Target, a DUF4411 family protein from Archaeoglobaceae: MAVVYIIDSSSLIDLMDCNPIDIYPSVWKRLIDLHLEDRLYSHIEVYLEIESQDDELKKWAKEQKNKYPNLFRSYSTAQQKYLADILKNFEAFVKINGNTYKDADPWLVALALEIRKTPTIFGPNEPIIVTEEILKGNKVKIPYVSNHYGIKCLKIFDVFRHEGWRF

Starting nanobody, numbered sequentially along the chain: EVQLVESGGGLVQPGGSLRLSCAASDYTVSRGNMGWYRQAPGKGREFVAAIGYFGTINYADSVKGRFTISRDNSKNTVYLQMNSLRAEDTAVYYCAAKNYELGPEDYWGQGTQVTVSS

Co-folded model of the target and the binder:
């Protein structure tokens, strides 16, 4: 199985705070190296969250989205079907106050399910969601929902350990 | 037009070795992701090995320790060294390539037959 990382805004924000790109450009290049090898993606909803906030992270994300159009995956019919299943099982994770809440979290789980079904050139995929959220009892957040679908979560620096990166 | 041409297949006894080659044209091996797949009769294509744009190598569990993927940039060729061959390794072996700079499409060769039998 080839690992494919799906990175959340929380991990990108934490990485920019701890490893600003002007000081640690090689760290950010390694993320792009993973993408060029079909091993890292994010979602358009994560891009939209970033675009509304930080200047340096927004600048980086905009440059990468323009250069690599598939880095921030767009919506798909498969993702919409998975989202319907997620809504059925975890309504509060998808909706707030009875309406669909615009939030990247359900889309990241849906994207992971889509990627698990879509082999890359490196063979069958094991998607891993990269997020700074942690599993806390039965609180319905990314790690809890991901566990239901058999999808692992890692924090950004655990990805570094998993890949054996040293800077 | 990208073309991938596999060679080096054949008949070999169990425990034997073969080296497959994938020569590429209109595709720069050092600037792309390259892989080997195989398909036994009546089965779907199965991942074997891949070498990535920046040198990442991955193997299927069934071939780890027996098969080695490599590339020779001067010959624009990817190799699969297959040692300790087993009857289960009998298949048509396909070379595959993907380069995001050329487009989203995967490129496939026509395949080369490997037969492992007594």
């Amino acid at each position: 199985m080839a690992v494919v990382y799906i990175i959340d805004s929380s991990s990108l924000i934490d990485l920019m705070d701890c490893n600003p790109i002007d000081i640690y450009p090689s760290v950010w290049k390694r993320l792009i190296d993973l993408h060029l090898e079909d091993r890292l993606y994010s979602h358009i909803e994560v891009y939209l969250e970033i675009e509304s906030q930080d200047d340096e992270l927004k600048k980086w994300a905009k440059e990468q989205k323009n250069k690599y159009p598939n880095l921030f995956r767009s919506y798909s019919t498969a993702q919409q079907k998975y989202l319907a299943d997620i809504l059925k099982n975890f309504e509060a994770f998808v909706k707030i106050n009875g309406n669909t809440y615009k939030d990247a979290d359900p889309w990241l789980v849906a994207l992971a399910l889509e990627i698990r079904k879509t082999p890359t050139i490196f063979g069958p995929n094991e998607p891993i969601i990269v997020t700074e959220e942690i599993l806390k009892g039965n609180k319905v957040k990314i790690p809890y929902v991901s566990n239901h679908y058999g999808i692992k979560c890692l924090k950004i620096f655990d990805v570094f350990r998993h890949e054996g990166w040293r800077f | 037009e990208v073309q991938l041409v596999e060679s080096g297949g054949g008949l070999v006894q169990p425990g034997g070795s073969l080296r497959l080659s994938c020569a590429a044209s209109d595709y720069t091996v050092s600037r792309g992701n390259m892989g080997w797949y195989r398909q036994a009769p009546g089965k779907g294509r199965e991942f074997v090995a891949a070498i990535g744009y920046f040198g990442t190598i991955n193997y299927a569990d069934s071939v780890k320790g027996r098969f080695t993927i490599s590339r020779d940039n001067s010959k624009n060729t990817v190799y699969l060294q297959m040692n300790s061959l087993r009857a289960e390794d009998t298949a048509v072996y396909y070379c595959a390539a993907k380069n995001y700079e050329l487009g989203p499409e995967d490129y496939w060769g026509q395949g080369t037959q490997v037969t492992v039998s007594s």

All structures and effects on binding described here are computed predictions, not measurements.

## Design 1

Gly52→Tyr/Thr56→Ile scores far below the starting nanobody, which remains the parent. In CDR2, Gly52 lies just within reach of the target's Glu37 and Phe122, and Thr56 hydrogen-bonds to its Glu37 and Arg39. The mutant has no reliable binding pose. Tyrosine may crowd the space at 52, and isoleucine lacks the hydroxyl of threonine, but the two effects cannot be separated.

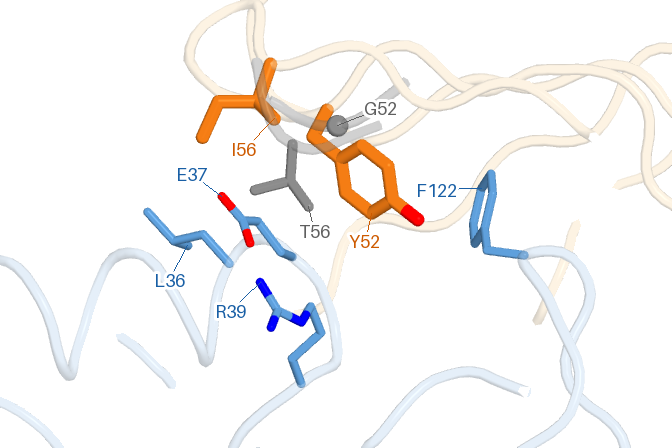
Gly52→Tyr/Thr56→Ile with target Leu36, Glu37, Arg39 and Phe122, showing old side chains in gray, new ones in orange and target residues in blue. In every panel, a dashed line is a polar contact in that particular model; the text follows the consensus of the predictions, so the two can differ.

## Design 2

Thr56→Phe has a large positive predicted effect and becomes the parent. The threonine's hydrogen bonds to target Glu37 and Arg39 give way to a ring resting against Arg39. An aromatic face suits arginine's flat, charged end and aliphatic stem, which may explain the gain. It comes even though Tyr100 in CDR3 loses its packing against target Asp38 and its hydrogen bonds to Asp38 and Tyr41.

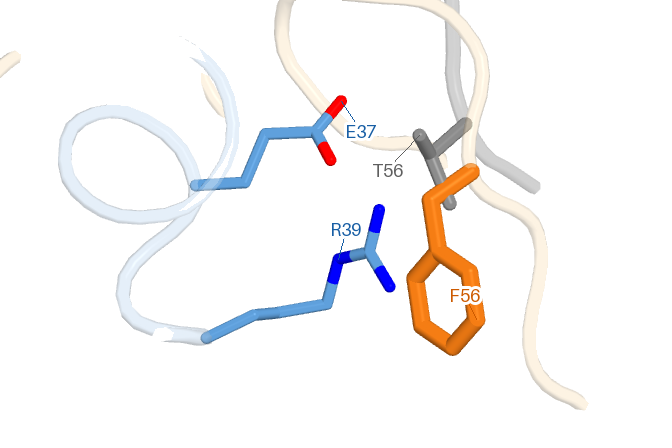
Thr56→Phe beside target Glu37 and Arg39.

## Design 3

Asn58→Phe scores above the parent and is carried forward. This CDR2 asparagine hydrogen-bonds to the backbone of target Phe122, whereas the new ring packs against Phe122 and reaches Met1 and Ala2 at the target's N-terminus. Covering these nonpolar side chains appears to be worth more than the lost bond.

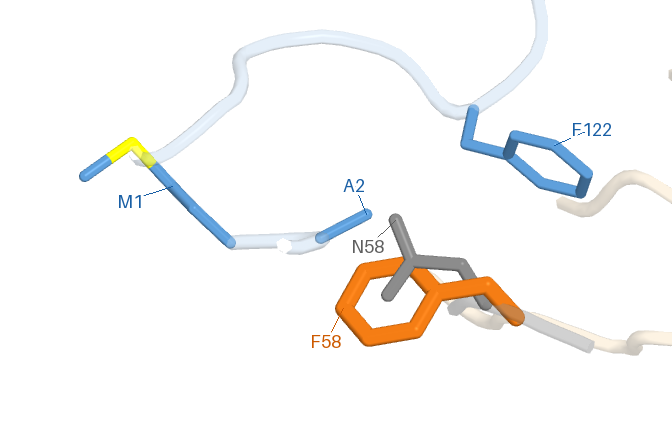
Asn58→Phe with target Met1, Ala2 and Phe122.

## Design 4

Ile51→Leu scores level with the parent and is not kept. Either isomer at this CDR2 position only grazes target Phe122, so reshaping the side chain probably offers the target little that is new. The nanobody's Asn33 loses its packing against target Glu37, with no evident net cost.

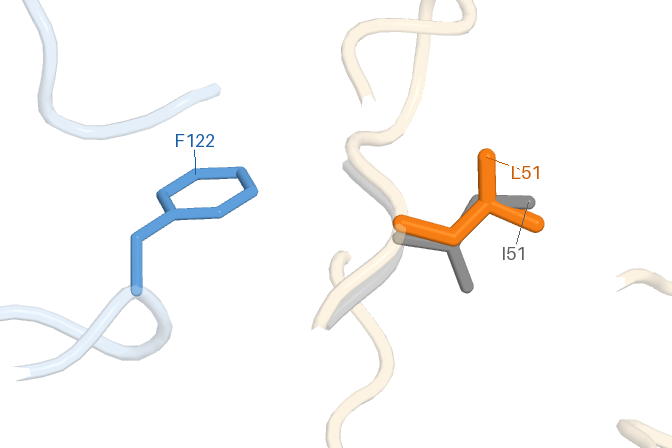
Ile51→Leu near target Phe122.

## Design 5

For Gly35→Pro, the predicted effect is strongly negative, and the parent stands. Gly35, at the end of CDR1, makes only marginal contact with target Ile121, yet the mutant cannot be placed on the target with confidence. Proline adds bulk, restricts the backbone and removes an amide hydrogen, any of which could matter here.

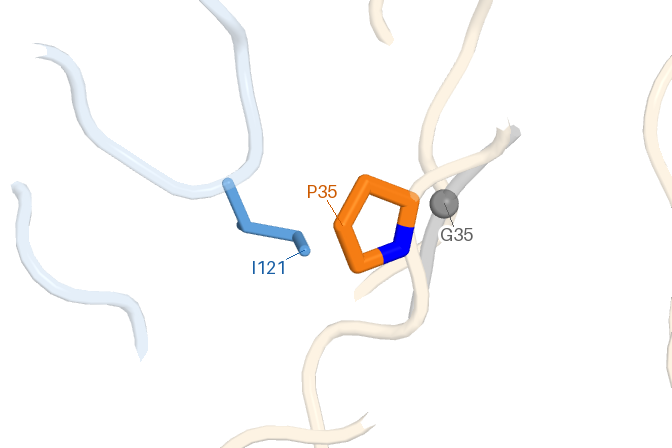
Gly35→Pro overlaid on the parent's pose, with target Ile121.

## Design 6

Gly35→Ser also scores far below the parent and is dropped. The glycine's glancing contact with target Ile121 gives way to an uncertain pose. Since even serine is unfavorable, proline's rigidity is unlikely to be the whole explanation. Ile121 may need the space that glycine leaves open.

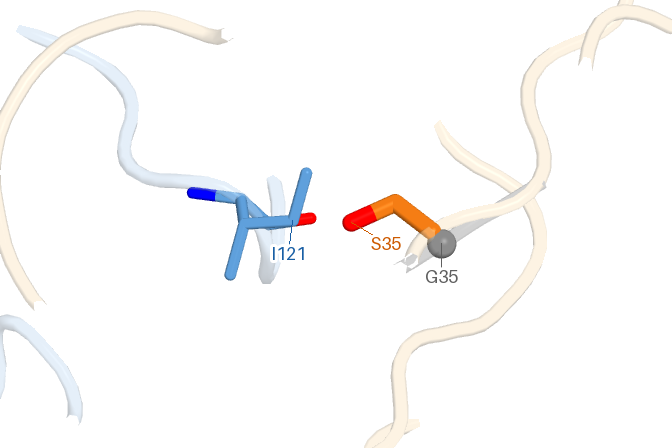
Gly35→Ser superimposed on the parent's pose, beside target Ile121.

## Design 7

Phe56→Thr, a return to the original residue, has a large negative predicted effect, so Phe56 stays. In the parent it packs against target Arg39 and Phe122 while its backbone hydrogen-bonds to Glu37. Threonine offers only a hydrogen bond to Glu37.

The nanobody's Phe58 picks up contact with Arg39, but its Asn33 loses packing against Glu37 and Ile121, and its Ala50 against Ile121. The ring at 56 seems to help seat the surrounding interface, a role Phe58 does not take over.

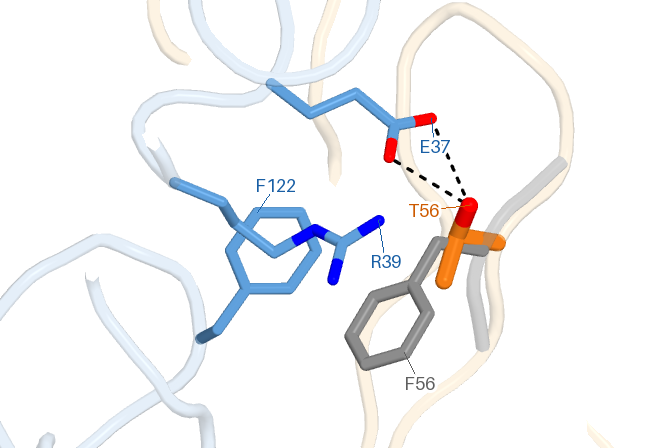
Phe56→Thr with target Glu37, Arg39 and Phe122.

## Design 8

With Phe56→Lys, the nanobody scores far below the parent, and the mutation is discarded. No dependable pose replaces the phenylalanine's contacts with target Glu37, Arg39 and Phe122. Lysine could in principle pair with Glu37, but it lacks a flat packing surface and would bring a positive charge close to Arg39.

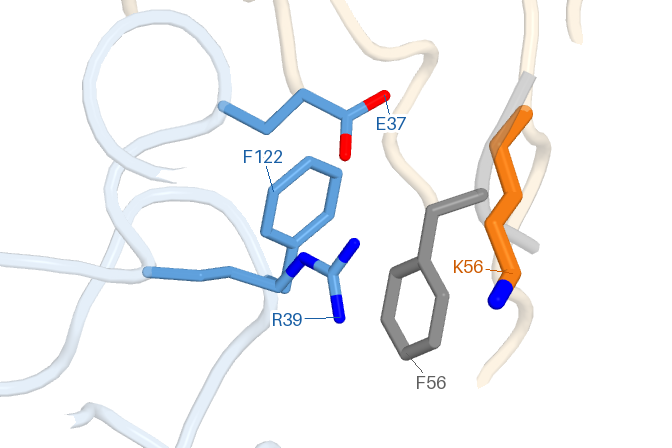
Phe56→Lys alongside target Glu37, Arg39 and Phe122.

## Design 9

The predicted effect of Gly103→Ala is neutral, and the parent is unchanged. Neither residue at this CDR3 position makes a lasting contact with the target, so the added methyl group probably has nothing there to pack against.

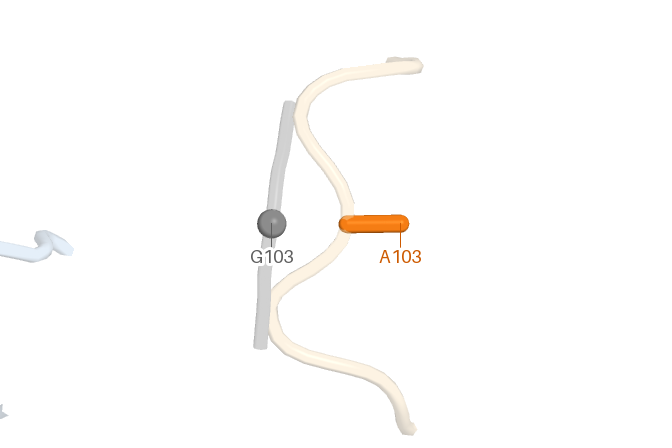
Gly103→Ala, with no target residue close enough to draw.

## Design 10

Gly103→Ile scores about the same as the parent and is set aside. Even this larger, branched side chain finds no consistent partner on the target. The nanobody's Tyr100 loses contact with target Tyr68, apparently at little cost.

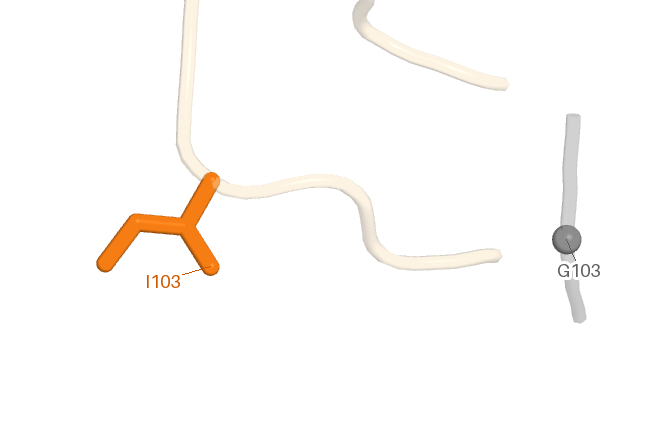
Gly103→Ile with the parent overlaid on the new pose and no target residue close enough to draw.

## Design 11

Tyr100→Trp scores on a par with the parent and is not adopted. In CDR3, the tyrosine packs against target His35, Leu36 and Tyr68. Tryptophan keeps the Leu36 contact, adds a hydrogen bond to that residue's backbone and touches Asn70 in place of His35 and Tyr68. The larger ring seems to trade one set of contacts for another of similar value.

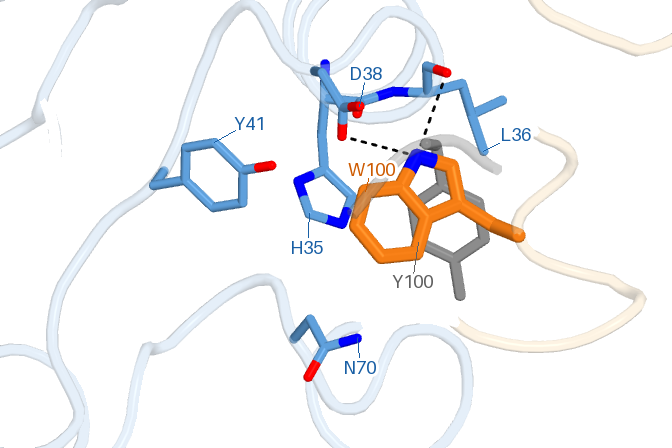
Tyr100→Trp with the parent laid onto the new pose, showing target His35, Leu36, Asp38, Tyr41 and Asn70.

## Design 12

For Tyr53→Arg/Tyr100→Pro, the predicted effect is positive, and the double mutant becomes the parent. In CDR2, Arg53 keeps the backbone hydrogen bond to target Glu37 but gives up the tyrosine's packing against Leu36. In CDR3, Pro100 touches target Leu36 and Asp38, where the tyrosine touched His35, Leu36 and Tyr68. The neighboring Glu101 now packs against target Tyr68.

Proline may hold CDR3 in a useful shape and make room for Glu101. Neither mutation is tested alone, however, so the gain belongs to the pair.

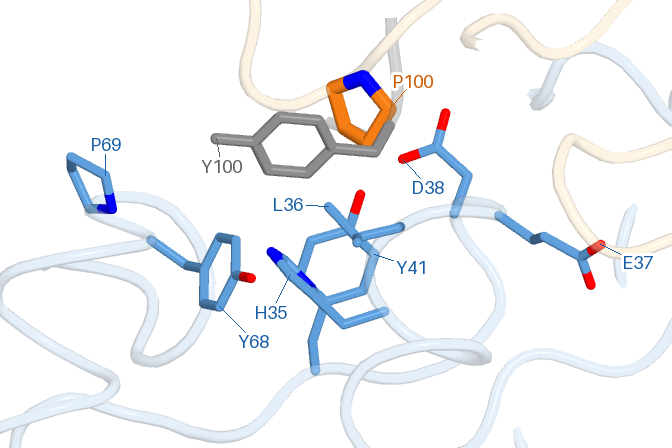
Tyr100→Pro with target His35, Leu36, Glu37, Asp38, Tyr41, Tyr68 and Pro69.

## Design 13

Gly35→Thr scores far below the new parent, so glycine stays. As with proline and serine, a residue that just brushes target Ile121 is replaced and the pose becomes unreliable. All three results fit a need for open space here, although an effect on the nanobody's own fold is also possible.

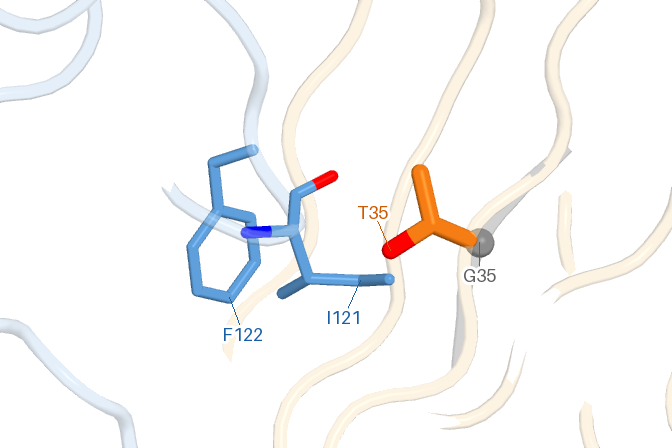
Gly35→Thr laid onto the parent's pose, with target Ile121 and Phe122.

## Design 14

Phe56→Tyr/Phe58→Tyr has essentially no predicted effect, and both phenylalanines are retained. Tyr56 preserves the packing against target Arg39 and Phe122 and the backbone bond to Glu37. Tyr58 still covers target Met1, Ala2 and Phe122, and adds a hydrogen bond to the Met1 backbone. Framework Phe47 also gains contact with target Ile121. The rings appear to do the work, with the hydroxyls tolerated as a pair.

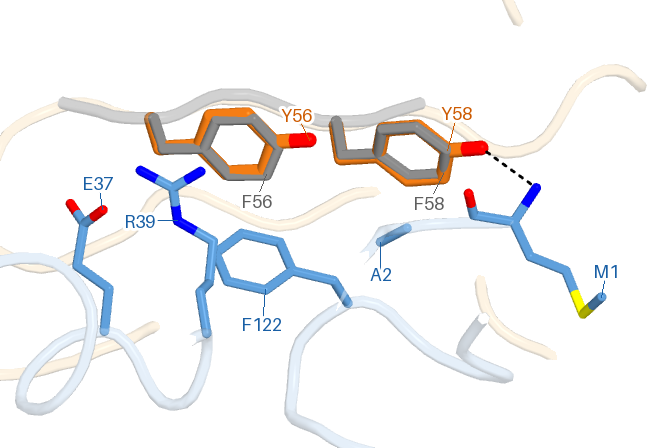
Phe56→Tyr/Phe58→Tyr with target Met1, Ala2, Glu37, Arg39 and Phe122.

## Design 15

Asn33→His has a strongly negative predicted effect and is not kept. This CDR1 asparagine hydrogen-bonds to the backbone of target Leu36 and packs against Glu37 and Ile121. With histidine, no trustworthy pose emerges. Its bulkier ring may be unable to make the same bond in the available space.

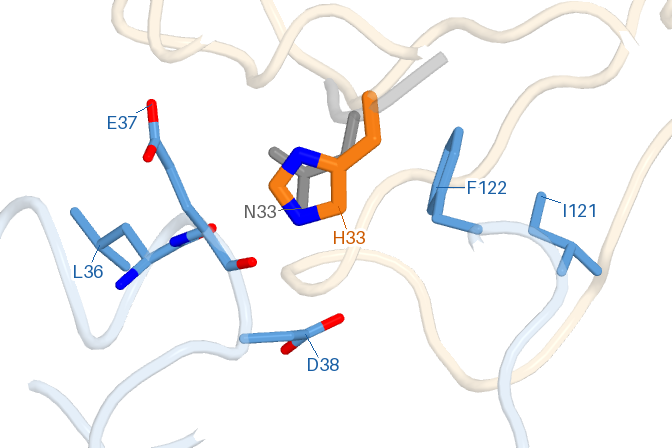
Asn33→His among target Leu36, Glu37, Asp38, Ile121 and Phe122.

## What the predictions favor

The best design is Design 12, carrying Tyr53→Arg/Thr56→Phe/Asn58→Phe/Tyr100→Pro. It scores far above the starting nanobody and has a confidently modelled interface.

Final sequence: EVQLVESGGGLVQPGGSLRLSCAASDYTVSRGNMGWYRQAPGKGREFVAAIGRFGFIFYADSVKGRFTISRDNSKNTVYLQMNSLRAEDTAVYYCAAKNPELGPEDYWGQGTQVTVSS

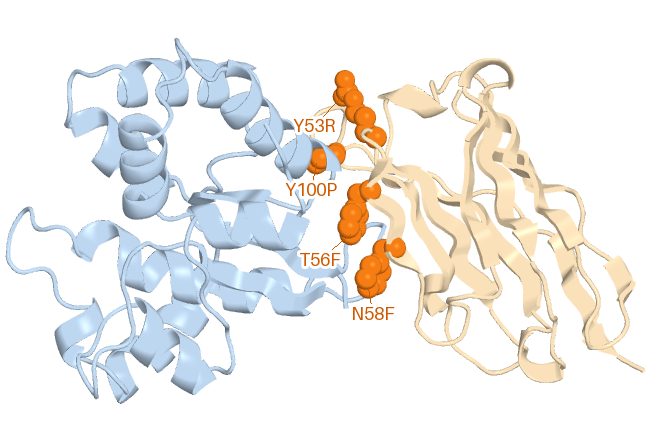
The final complex, with the target in pale blue, the nanobody in pale orange and side chains that differ from the start as orange spheres.

The predictions favor aromatic rings at nanobody positions 56 and 58, the first against target Arg39 and Phe122, the second against Met1, Ala2 and Phe122. Phenylalanine serves at both, and a tyrosine pair does about as well. The nanobody's Tyr37, Phe47 and Ala50, never varied here, hold the target loop from Thr120 to Gly123 through packing and Tyr37's hydrogen bonds to its backbone.

On the target's helix, Glu37 hydrogen-bonds to the CDR2 backbone from 53 to 56, while the nanobody's Phe54 covers Asp33, Leu36 and Glu37. The compact amide of nanobody Asn33 suits the Leu36 backbone. In CDR3, Lys98 supplies a positive charge for target Asp38, and Glu101 contacts His35, Leu36, Tyr68 and Asn70. Pro100 is favored in combination with Arg53, so a large ring at 100 appears unnecessary.

The predictions argue against replacing the nanobody's Gly35, putting histidine at 33, using threonine or lysine at 56, or combining Tyr52 with Ile56. The mutations tried at 51 and 103, where target contact is faint or absent, offer no predicted gain.